Shaping an antibody against a viral NET domain protein

This site poses a mixed chemical problem. Its helices expose greasy methionines and aromatic tyrosines right beside charged side chains, so a binder must cover nonpolar surface while accommodating groups that prefer water. The target is a NET domain-containing protein from a viral metagenome, and the binder is an antibody Fv.

Target sequence: MDTQTKNPLTEEETPRPPPPPPPPIDVNKLIKKLEKEGMEKTALLNSKEIDDPNIMIHELTKIMTDGDKEFKEKTGRNMTYAEMRAAYG

Starting antibody: VH: EVQLQQSGTVLARPGASVKMSCEASGYAFGPNYTHWVKQRPGQGLEWIGAINVELDEISYIQKFKGKAKLTAVTSTTSVYMELSSLTNEDSAVYYCTLEPYFTGLEYWGQGTLVTVSA VL: EIVLTQSPVTLSVTPGDSVSLSCRASRDIGNDLHWFQQTSHESPRLLIKYASTLVSGIPSRFSGSGSGTDFTLSINSVETEDFGMYFCQQSLEMPLTFGGGTKLEIK

Structure prediction before any mutation:
């Protein structure tokens, strides 16, 4: 999912006022959200009865990389190994 | 069946660098961490670091930051480790091991022996 | 980093004996503890993952137990092929760490 900001950074005049600080991010809540969504997507994927393990592995990988992208967009960093395990392990 | 093939024995002088490889074959697993482990003769196992190309992640234990450098080639399933500023303490067998989808360190290469001598 | 302490350092037994190997973590790691065997100068072999899950293809005489900080690998009726080194390893967080190992040797 691409959540590109609709940034007013155009050719317009600088200096601009500094952007407001980002809202506080509850990392644990975000990880729980990603875990729940991952389980739902995995359950849906399992219901398709995919026989090719390479296709299944690819789809599971996509769930994780999409989740990390969302995490990065909201927090400014990638998930750590421990956070990835908490969400998807 | 997943197999990891590592590059051959290296004989090096102190102060040199060595680059060794780990090539995976068989089924392609998803977000794979390739971990590197050092074992000096008659001693235990020491984790060096890991790389995951899919997640764009590289991690090292503090002792090996600046000593080890992990890289990967996106067109093949190959991961590399370079060790710099070699000393006698770097003489060891270096294993790569693959962790597919957090299923544990299930697949191991055969090891690369590095010998550093004056 | 999480320190794993294995005991005993060496365990001398006769084939057919049953044994237990201990691994203690410096802090609570839940069930994120795994066991490896290394015989001769071969690569380590994963035996048990997540404290108690036997890896496919590993003989059922191997079992694992424990959680938190105190973990045990048990071998019922040791066979001659079982002699070698045993390592515990944690995966709660990076850096991943190994215990110092227990040598299982023939008496």
């Amino acid at each position: 999912m691409d959540t590109q900001t609709k940034n007013p950074l155009t050719e317009e005049e600088t200096p601009r006022p500094p952007p407001p600080p980002p809202p506080p991010i509850d990392v644990n809540k975000l990880i729980k959200k990603l875990e729940k969504e991952g389980m739902e997507k995995t359950a849906l994927l399992n219901s398709k009865e995919i026989d090719d393990p390479n296709i299944m592995i690819h789809e599971l990988t996509k769930i994780m990389t999409d989740g990390d992208k969302e995490f990065k967009e909201k927090t400014g960093r990638n998930m750590t190994y421990a956070e990835m395990r908490a969400a998807y392990g | 069946e997943v197999q990891l093939q590592q590059s051959g024995t290296v004989l090096a002088r102190p102060g040199a660098s060595v680059k060794m490889s780990c090539e995976a074959s068989g089924y392609a697993f998803g977000p794979n961490y390739t971990h590197w482990v050092k074992q000096r003769p008659g001693q235990g196992l020491e984790w060096i670091g890991a790389i995951n190309v899919e997640l764009d992640e590289i991690s090292y234990i503090q002792k090996f930051k600046g000593k080890a450098k992990l890289t990967a080639v996106t067109s093949t399933t190959s991961v590399y480790m370079e060790l710099s500023s070699l000393t006698n303490e770097d003489s060891a067998v270096y294993y790569c091991t693959l962790e597919p989808y957090f299923t544990g360190l299930e697949y191991w290469g055969q090891g690369t022996l590095v010998t550093v001598s004056a | 980093e999480i320190v794993l302490t294995q005991s005993p350092v060496t365990l001398s037994v006769t084939p057919g004996d049953s044994v237990s190997l201990s691994c203690r973590a410096s802090r609570d790691i839940g069930n994120d503890l795994h066991w490896f065997q290394q015989t001769s100068h071969e690569s380590p072999r994963l035996l048990i993952k997540y404290a108690s899950t036997l890896v496919s293809g590993i003989p059922s005489r191997f079992s694992g137990s424990g959680s938190g900080t105190d973990f045990t690998l048990s071998i019922n009726s040791v066979e001659t092929e079982d002699f070698g080194m045993y390592f515990c390893q944690q995966s709660l967080e990076m850096p991943l760490t190994f215990g110092g190992g227990t040598k299982l040797e023939i008496k």

HC and LC mark the antibody's heavy and light chains, each numbered sequentially, and residues without either mark belong to the target. All structures and binding changes here are computed, and none is confirmed by measurement.

Imagine the starting design with HC leucine 55 changed to phenylalanine: how does its affinity compare? It is predicted to be roughly unchanged. The ring keeps leucine's contacts with Thr65 and Met84 and adds Met64. However, HC Phe102 loses Met64 and HC Glu54 loses Thr61, which may cancel the gain. Leucine stays.

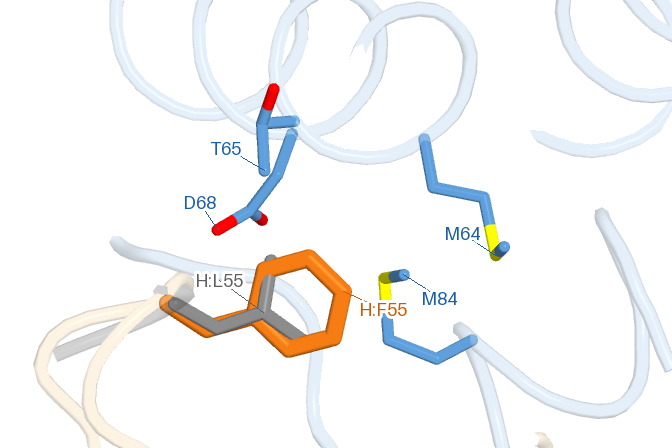
HC leucine 55 to phenylalanine beside Met64, Thr65, Asp68 and Met84, with the old side chain gray, the new one orange and target residues blue. The close-ups each come from a single predicted structure, whose polar contacts are dashed; only those that persist from model to model count as bonds in the text.

What is expected from HC tyrosine 33 to valine with LC leucine 92 to threonine? Probably diminished binding. HC Tyr33 rests against Tyr81, while LC Leu92 only grazes Ala82 and Arg85. The variant has no reliable pose, so losing the aromatic contact is only a plausible cause.

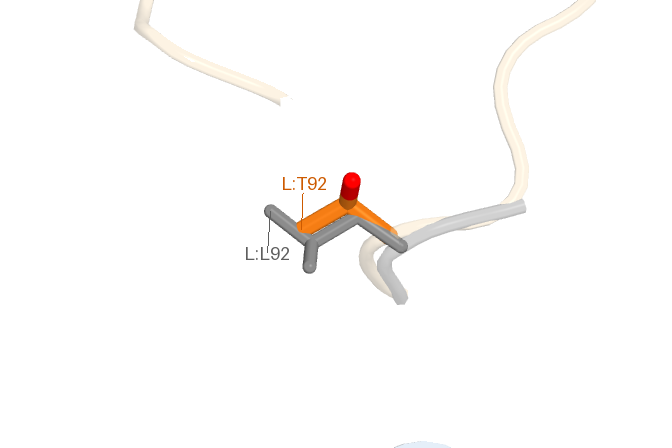
LC leucine 92 to threonine, laid onto the earlier pose, with no target residue near enough to draw.

True or false: HC proline 31 to valine with HC tyrosine 101 to isoleucine changes binding very little. True, by prediction. Valine covers Thr61 and Met64 as proline does. Isoleucine gives up tyrosine's contact with Leu60 and only brushes Met64, suggesting that this ring contributes little in the starting pose. Neither replacement is kept.

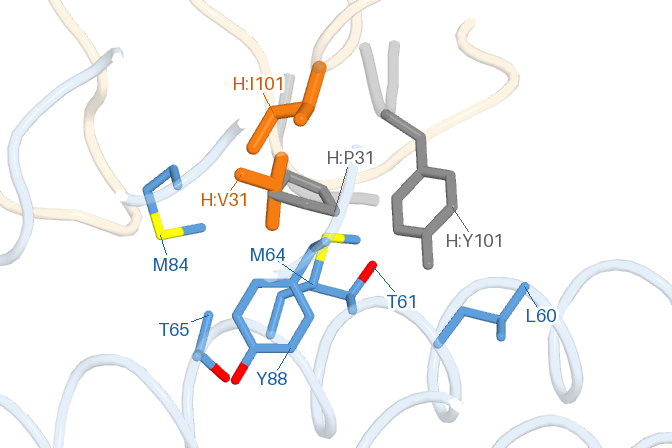
HC proline 31 to valine and HC tyrosine 101 to isoleucine, with Leu60, Thr61, Met64 and Tyr88.

How does affinity compare with HC glycine 30 changed to asparagine and LC tyrosine 50 to lysine? Predicted affinity is comparable. Glycine skims Ile57 and Thr61, and asparagine finds no stable partner. Lysine swaps a ring lying against Arg85 for a positive charge near it, yet the expected repulsion does not show in the outcome. Both are set aside.

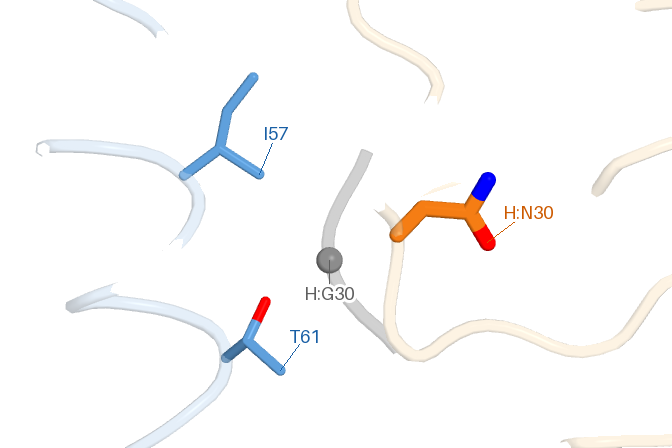
HC glycine 30 to asparagine, with Ile57 and Thr61.

What is the likely effect of HC proline 31 to isoleucine with LC serine 91 to alanine? Binding is predicted to improve, making this the best design so far. Isoleucine offers a larger nonpolar side chain to the same Thr61 and Met64. Alanine retains the backbone hydrogen bond to Arg85 but loses serine's side-chain bond. Elsewhere, HC Tyr101 gains a hydrogen bond to Thr61 as HC Glu54 leaves it. Both replacements carry forward, with neither singled out as the cause.

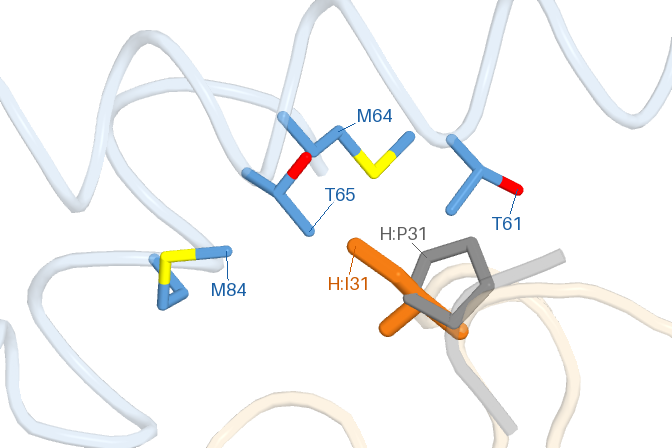
HC proline 31 to isoleucine, with Thr61, Met64, Thr65 and Met84.

True or false: HC glycine 30 to tyrosine with LC glutamate 93 to serine makes little difference. False; modelled binding deteriorates. The original residues lie at the fringe, glycine by Ile57 and Thr61, glutamate by Tyr81 and Ala82. Those faint contacts do not explain the loss, and the variant's placement is uncertain.

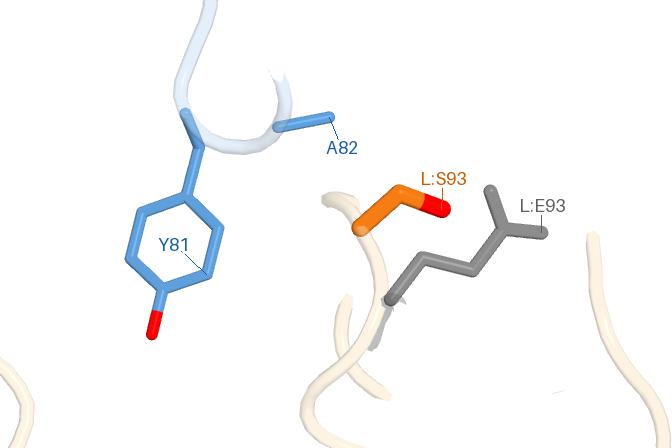
LC glutamate 93 to serine, with Tyr81 and Ala82.

Suppose HC isoleucine 31 becomes leucine and HC phenylalanine 102 becomes isoleucine: what happens to affinity? It is predicted to fall. HC Ile31 covers Thr61 and Met64, and HC Phe102 spans Tyr81, Met84 and Arg85. No dependable pose emerges. Both replacements remain greasy, so shape may matter, perhaps especially the broad ring.

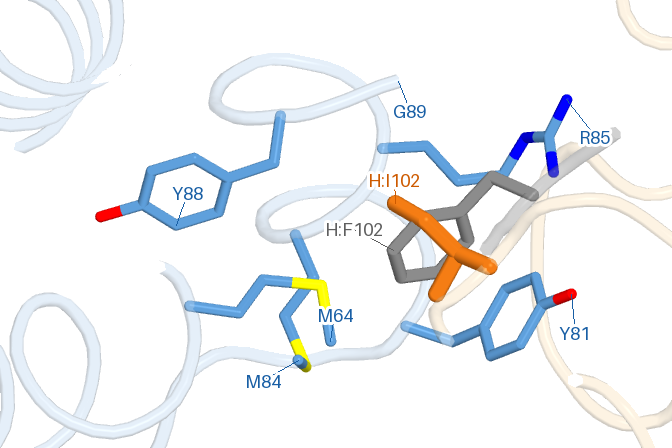
HC phenylalanine 102 to isoleucine, with Tyr81, Met84, Arg85 and neighbors.

What is expected from HC leucine 55 to phenylalanine with HC glutamate 99 to aspartate? Probably much weaker binding. Leucine lies against Asp68 and Met84, and glutamate hydrogen-bonds to Tyr81. The variant cannot be placed with confidence. Since this phenylalanine is tolerated in the starting design, suspicion falls on aspartate, which may be too short to reach Tyr81.

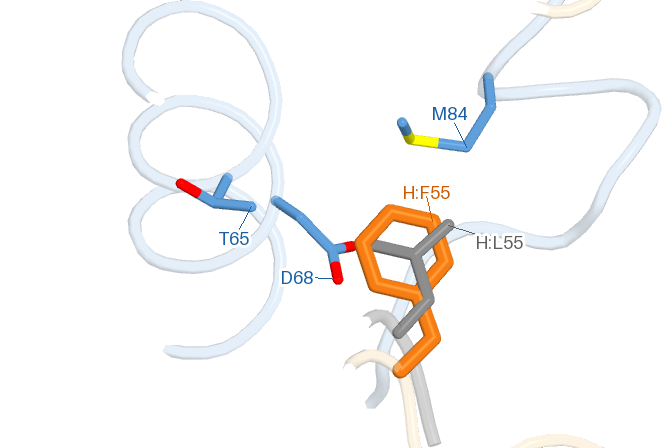
HC leucine 55 to phenylalanine, laid onto the earlier pose, with Thr65, Asp68 and Met84.

True or false: HC phenylalanine 29 to asparagine with HC glutamate 99 to threonine leaves binding much the same. False; computed binding weakens. HC position 29 trades a glancing contact with Ile57 for one with Leu60. Threonine loses glutamate's bond to Tyr81 and just reaches Gly89. The antibody shifts, and HC His35 bonds to Tyr81 instead, but HC Ile31 leaves Thr61 and Met64, a likely cost.

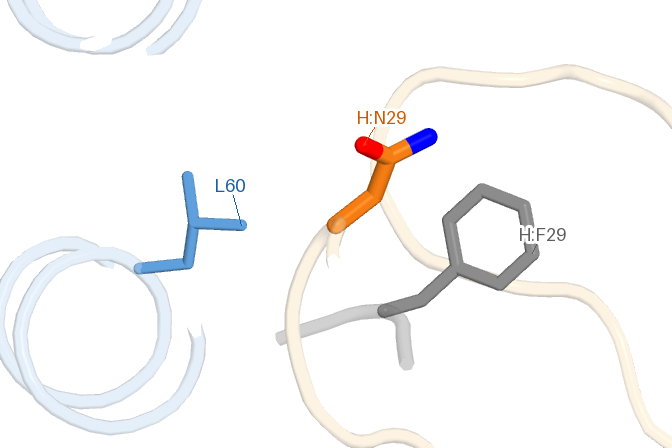
HC phenylalanine 29 to asparagine near Leu60, with the old binder laid onto the new pose.

Imagine changing only HC glutamate 99 to arginine: how does affinity compare? It is predicted to be far higher, and this becomes the best design so far. The bond to Tyr81 goes, and arginine lies along Arg85, making a hydrogen bond involving backbone. The pose shifts: HC His35 meets Tyr81, while HC Ile31 and HC Tyr101 reach Met84. Neighboring positive charges normally repel, but arginines can stack, and the rearranged packing may outweigh any penalty.

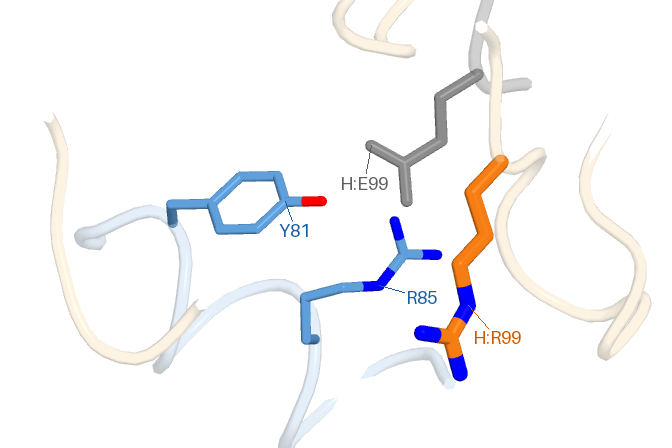
HC glutamate 99 to arginine, with Tyr81 and Arg85.

What should follow from HC glycine 26 to tryptophan with HC tyrosine 101 to methionine? A large predicted loss of binding. Tryptophan makes fuller contact with Ile57 than glycine does. Methionine keeps Met64, Met84 and Tyr88 but drops Arg85. HC Arg99 also loses its hold on Arg85, which bonds to LC Asp32 and LC Ala91 instead. The ring may help organize the arginine pair, although tryptophan could share the blame.

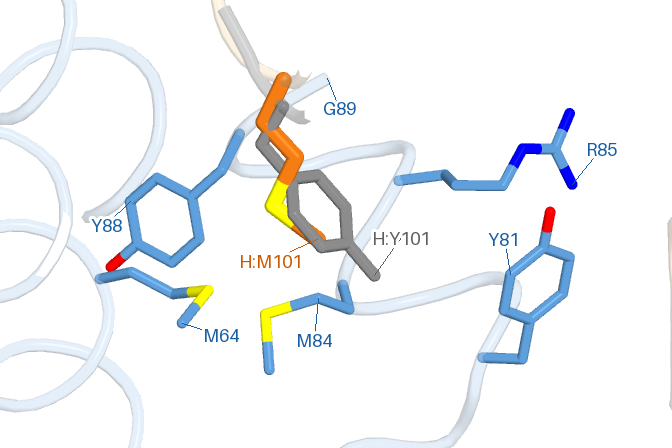
HC tyrosine 101 to methionine, with Met64, Met84, Arg85, Tyr88 and neighbors.

True or false: HC glycine 30 to alanine with HC tyrosine 101 to arginine hardly affects binding. False; predicted binding declines. Alanine contacts Ile57, where glycine only skims Thr61. Arginine keeps Met64 and Tyr88 and bonds to the Gly89 backbone, but gives up Met84 and Arg85. The pose moves and HC His35 leaves Tyr81. A flexible, charged chain seems a poor substitute for a ring among methionines.

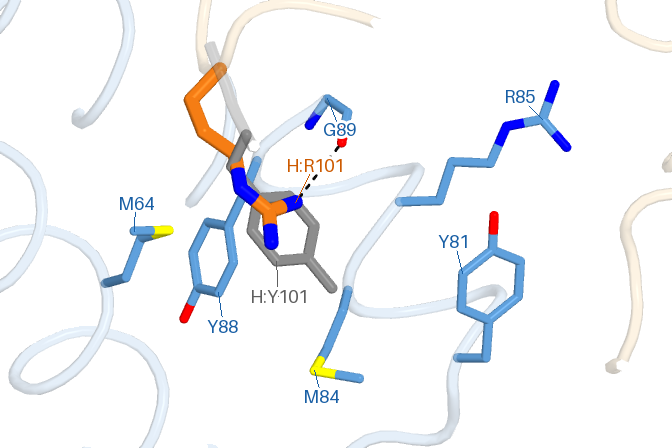
HC tyrosine 101 to arginine, with Met64, Met84, Tyr88, Gly89 and neighbors.

How does affinity compare with HC phenylalanine 102 changed to tryptophan and LC methionine 94 to valine? The prediction is far lower. HC Phe102 now nestles among Leu60, Ile63, Met64 and Tyr88, bonding backbone to backbone with Tyr88, while LC Met94 touches Tyr81. Tryptophan may be too bulky or valine too short, but the variant yields no trustworthy structure to settle it.

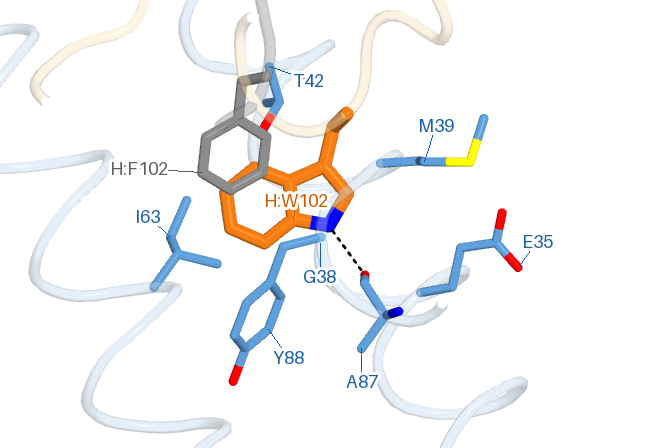
HC phenylalanine 102 to tryptophan, with Thr42, Ile63, Tyr88 and neighbors.

What is the expected outcome of HC isoleucine 31 to asparagine? Probably unchanged binding. Isoleucine contacts Thr61, Met64, Thr65 and Met84. In a shifted pose, asparagine keeps only Met84 but hydrogen-bonds to Asp68, and LC Asp32 forms a salt bridge with Arg85. Polar gains appear to balance lost packing, and isoleucine stays.

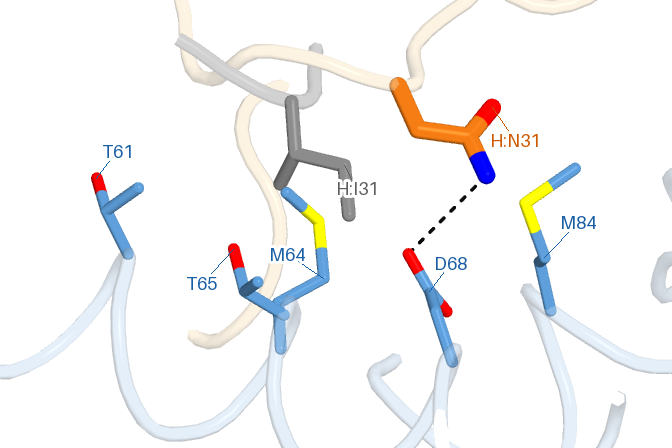
HC isoleucine 31 to asparagine, with Thr61, Met64, Thr65, Asp68 and Met84.

True or false: HC isoleucine 31 to valine with LC alanine 91 to isoleucine has little effect. False; binding is predicted to worsen. Valine retains only Met64, without a polar bond to compensate. The larger LC residue touches Tyr81 less than alanine does, and the pose shifts. Either lost coverage or crowding could be responsible.

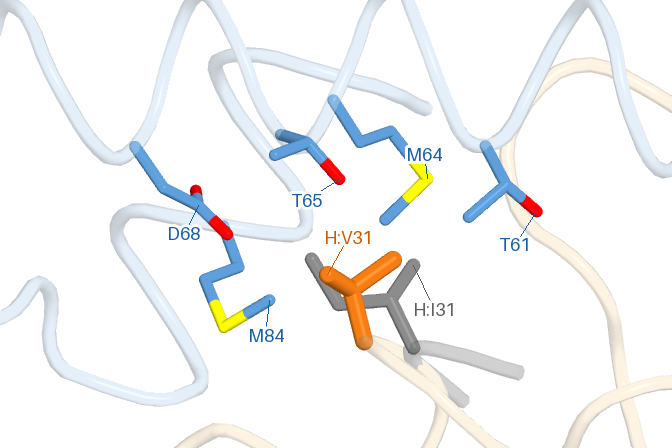
HC isoleucine 31 to valine, with Thr61, Met64, Thr65, Asp68 and Met84.

Imagine changing only HC tyrosine 101 to phenylalanine: how does affinity compare? Modelled affinity is about the same. Both rings contact Met64, Met84, Arg85 and Tyr88, so the hydroxyl appears dispensable. The best design so far stays as it is.

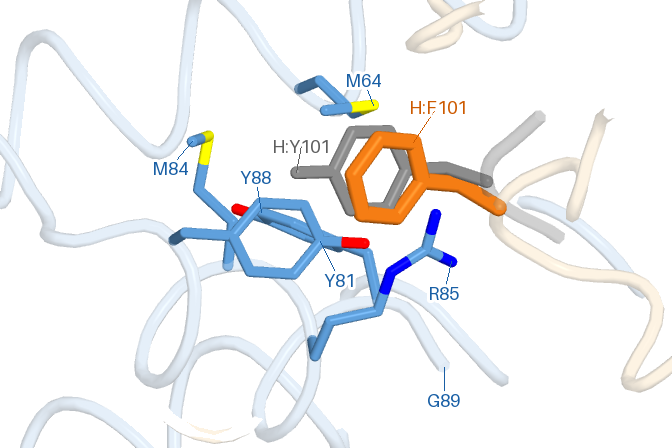
HC tyrosine 101 to phenylalanine, with Met64, Met84, Arg85, Tyr88 and neighbors.

What is expected from HC leucine 55 to phenylalanine with HC tyrosine 101 to phenylalanine? Probably improved binding, and both are kept. Leucine only grazes Asp68 and Asn78, whereas HC Phe55 settles against Met64, Asp68 and Met84. HC Phe101 keeps tyrosine's contacts and is neutral alone, which points to HC Phe55 or the combination. HC Phe55 brings no gain in the starting design, so its value seems to depend on the surrounding pose.

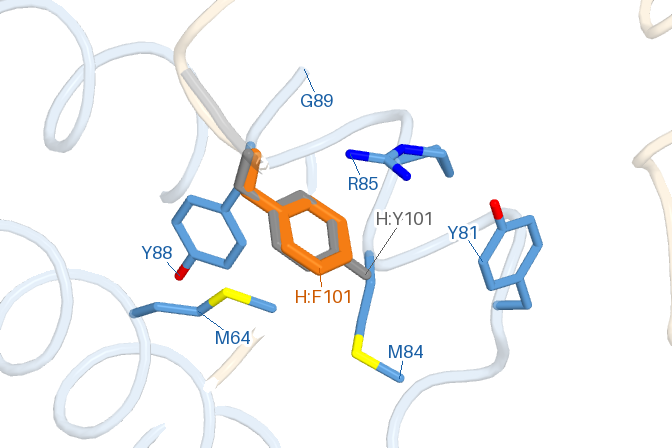
HC tyrosine 101 to phenylalanine, with Met64, Tyr81, Met84, Arg85, Tyr88 and Gly89.

This is the best design overall, with a confidently modelled interface and predicted binding far above the start. It carries the replacements HC Ile31, HC Phe55, HC Arg99, HC Phe101 and LC Ala91.

Final antibody: VH: EVQLQQSGTVLARPGASVKMSCEASGYAFGINYTHWVKQRPGQGLEWIGAINVEFDEISYIQKFKGKAKLTAVTSTTSVYMELSSLTNEDSAVYYCTLRPFFTGLEYWGQGTLVTVSA VL: EIVLTQSPVTLSVTPGDSVSLSCRASRDIGNDLHWFQQTSHESPRLLIKYASTLVSGIPSRFSGSGSGTDFTLSINSVETEDFGMYFCQQALEMPLTFGGGTKLEIK

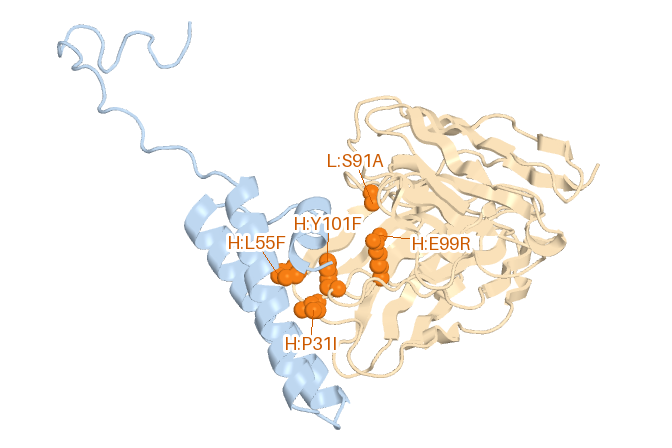
The final complex, with the target pale blue, the antibody pale orange and changed side chains as orange spheres.

So what does this target want? The predictions favor nonpolar cover over Met64 and Met84, supplied by aromatic rings at HC positions 55 and 101 and supported by HC Ile31, where asparagine is also tolerated. They favor HC Phe102 among Thr42, Leu60, Ile63, Met64 and Tyr88, and a long arginine at HC position 99 against Arg85. Tyr81 is enclosed by HC Tyr33, LC Met94, LC Leu96 and the hydrogen-bonding HC His35.

The predictions disfavor short polar residues at HC position 99, flexible chains at HC position 101 once HC Arg99 is present, resizing HC Phe102 and shrinking HC Tyr33. These cautions all come from paired replacements, so each is less certain than the predicted benefit of HC Arg99.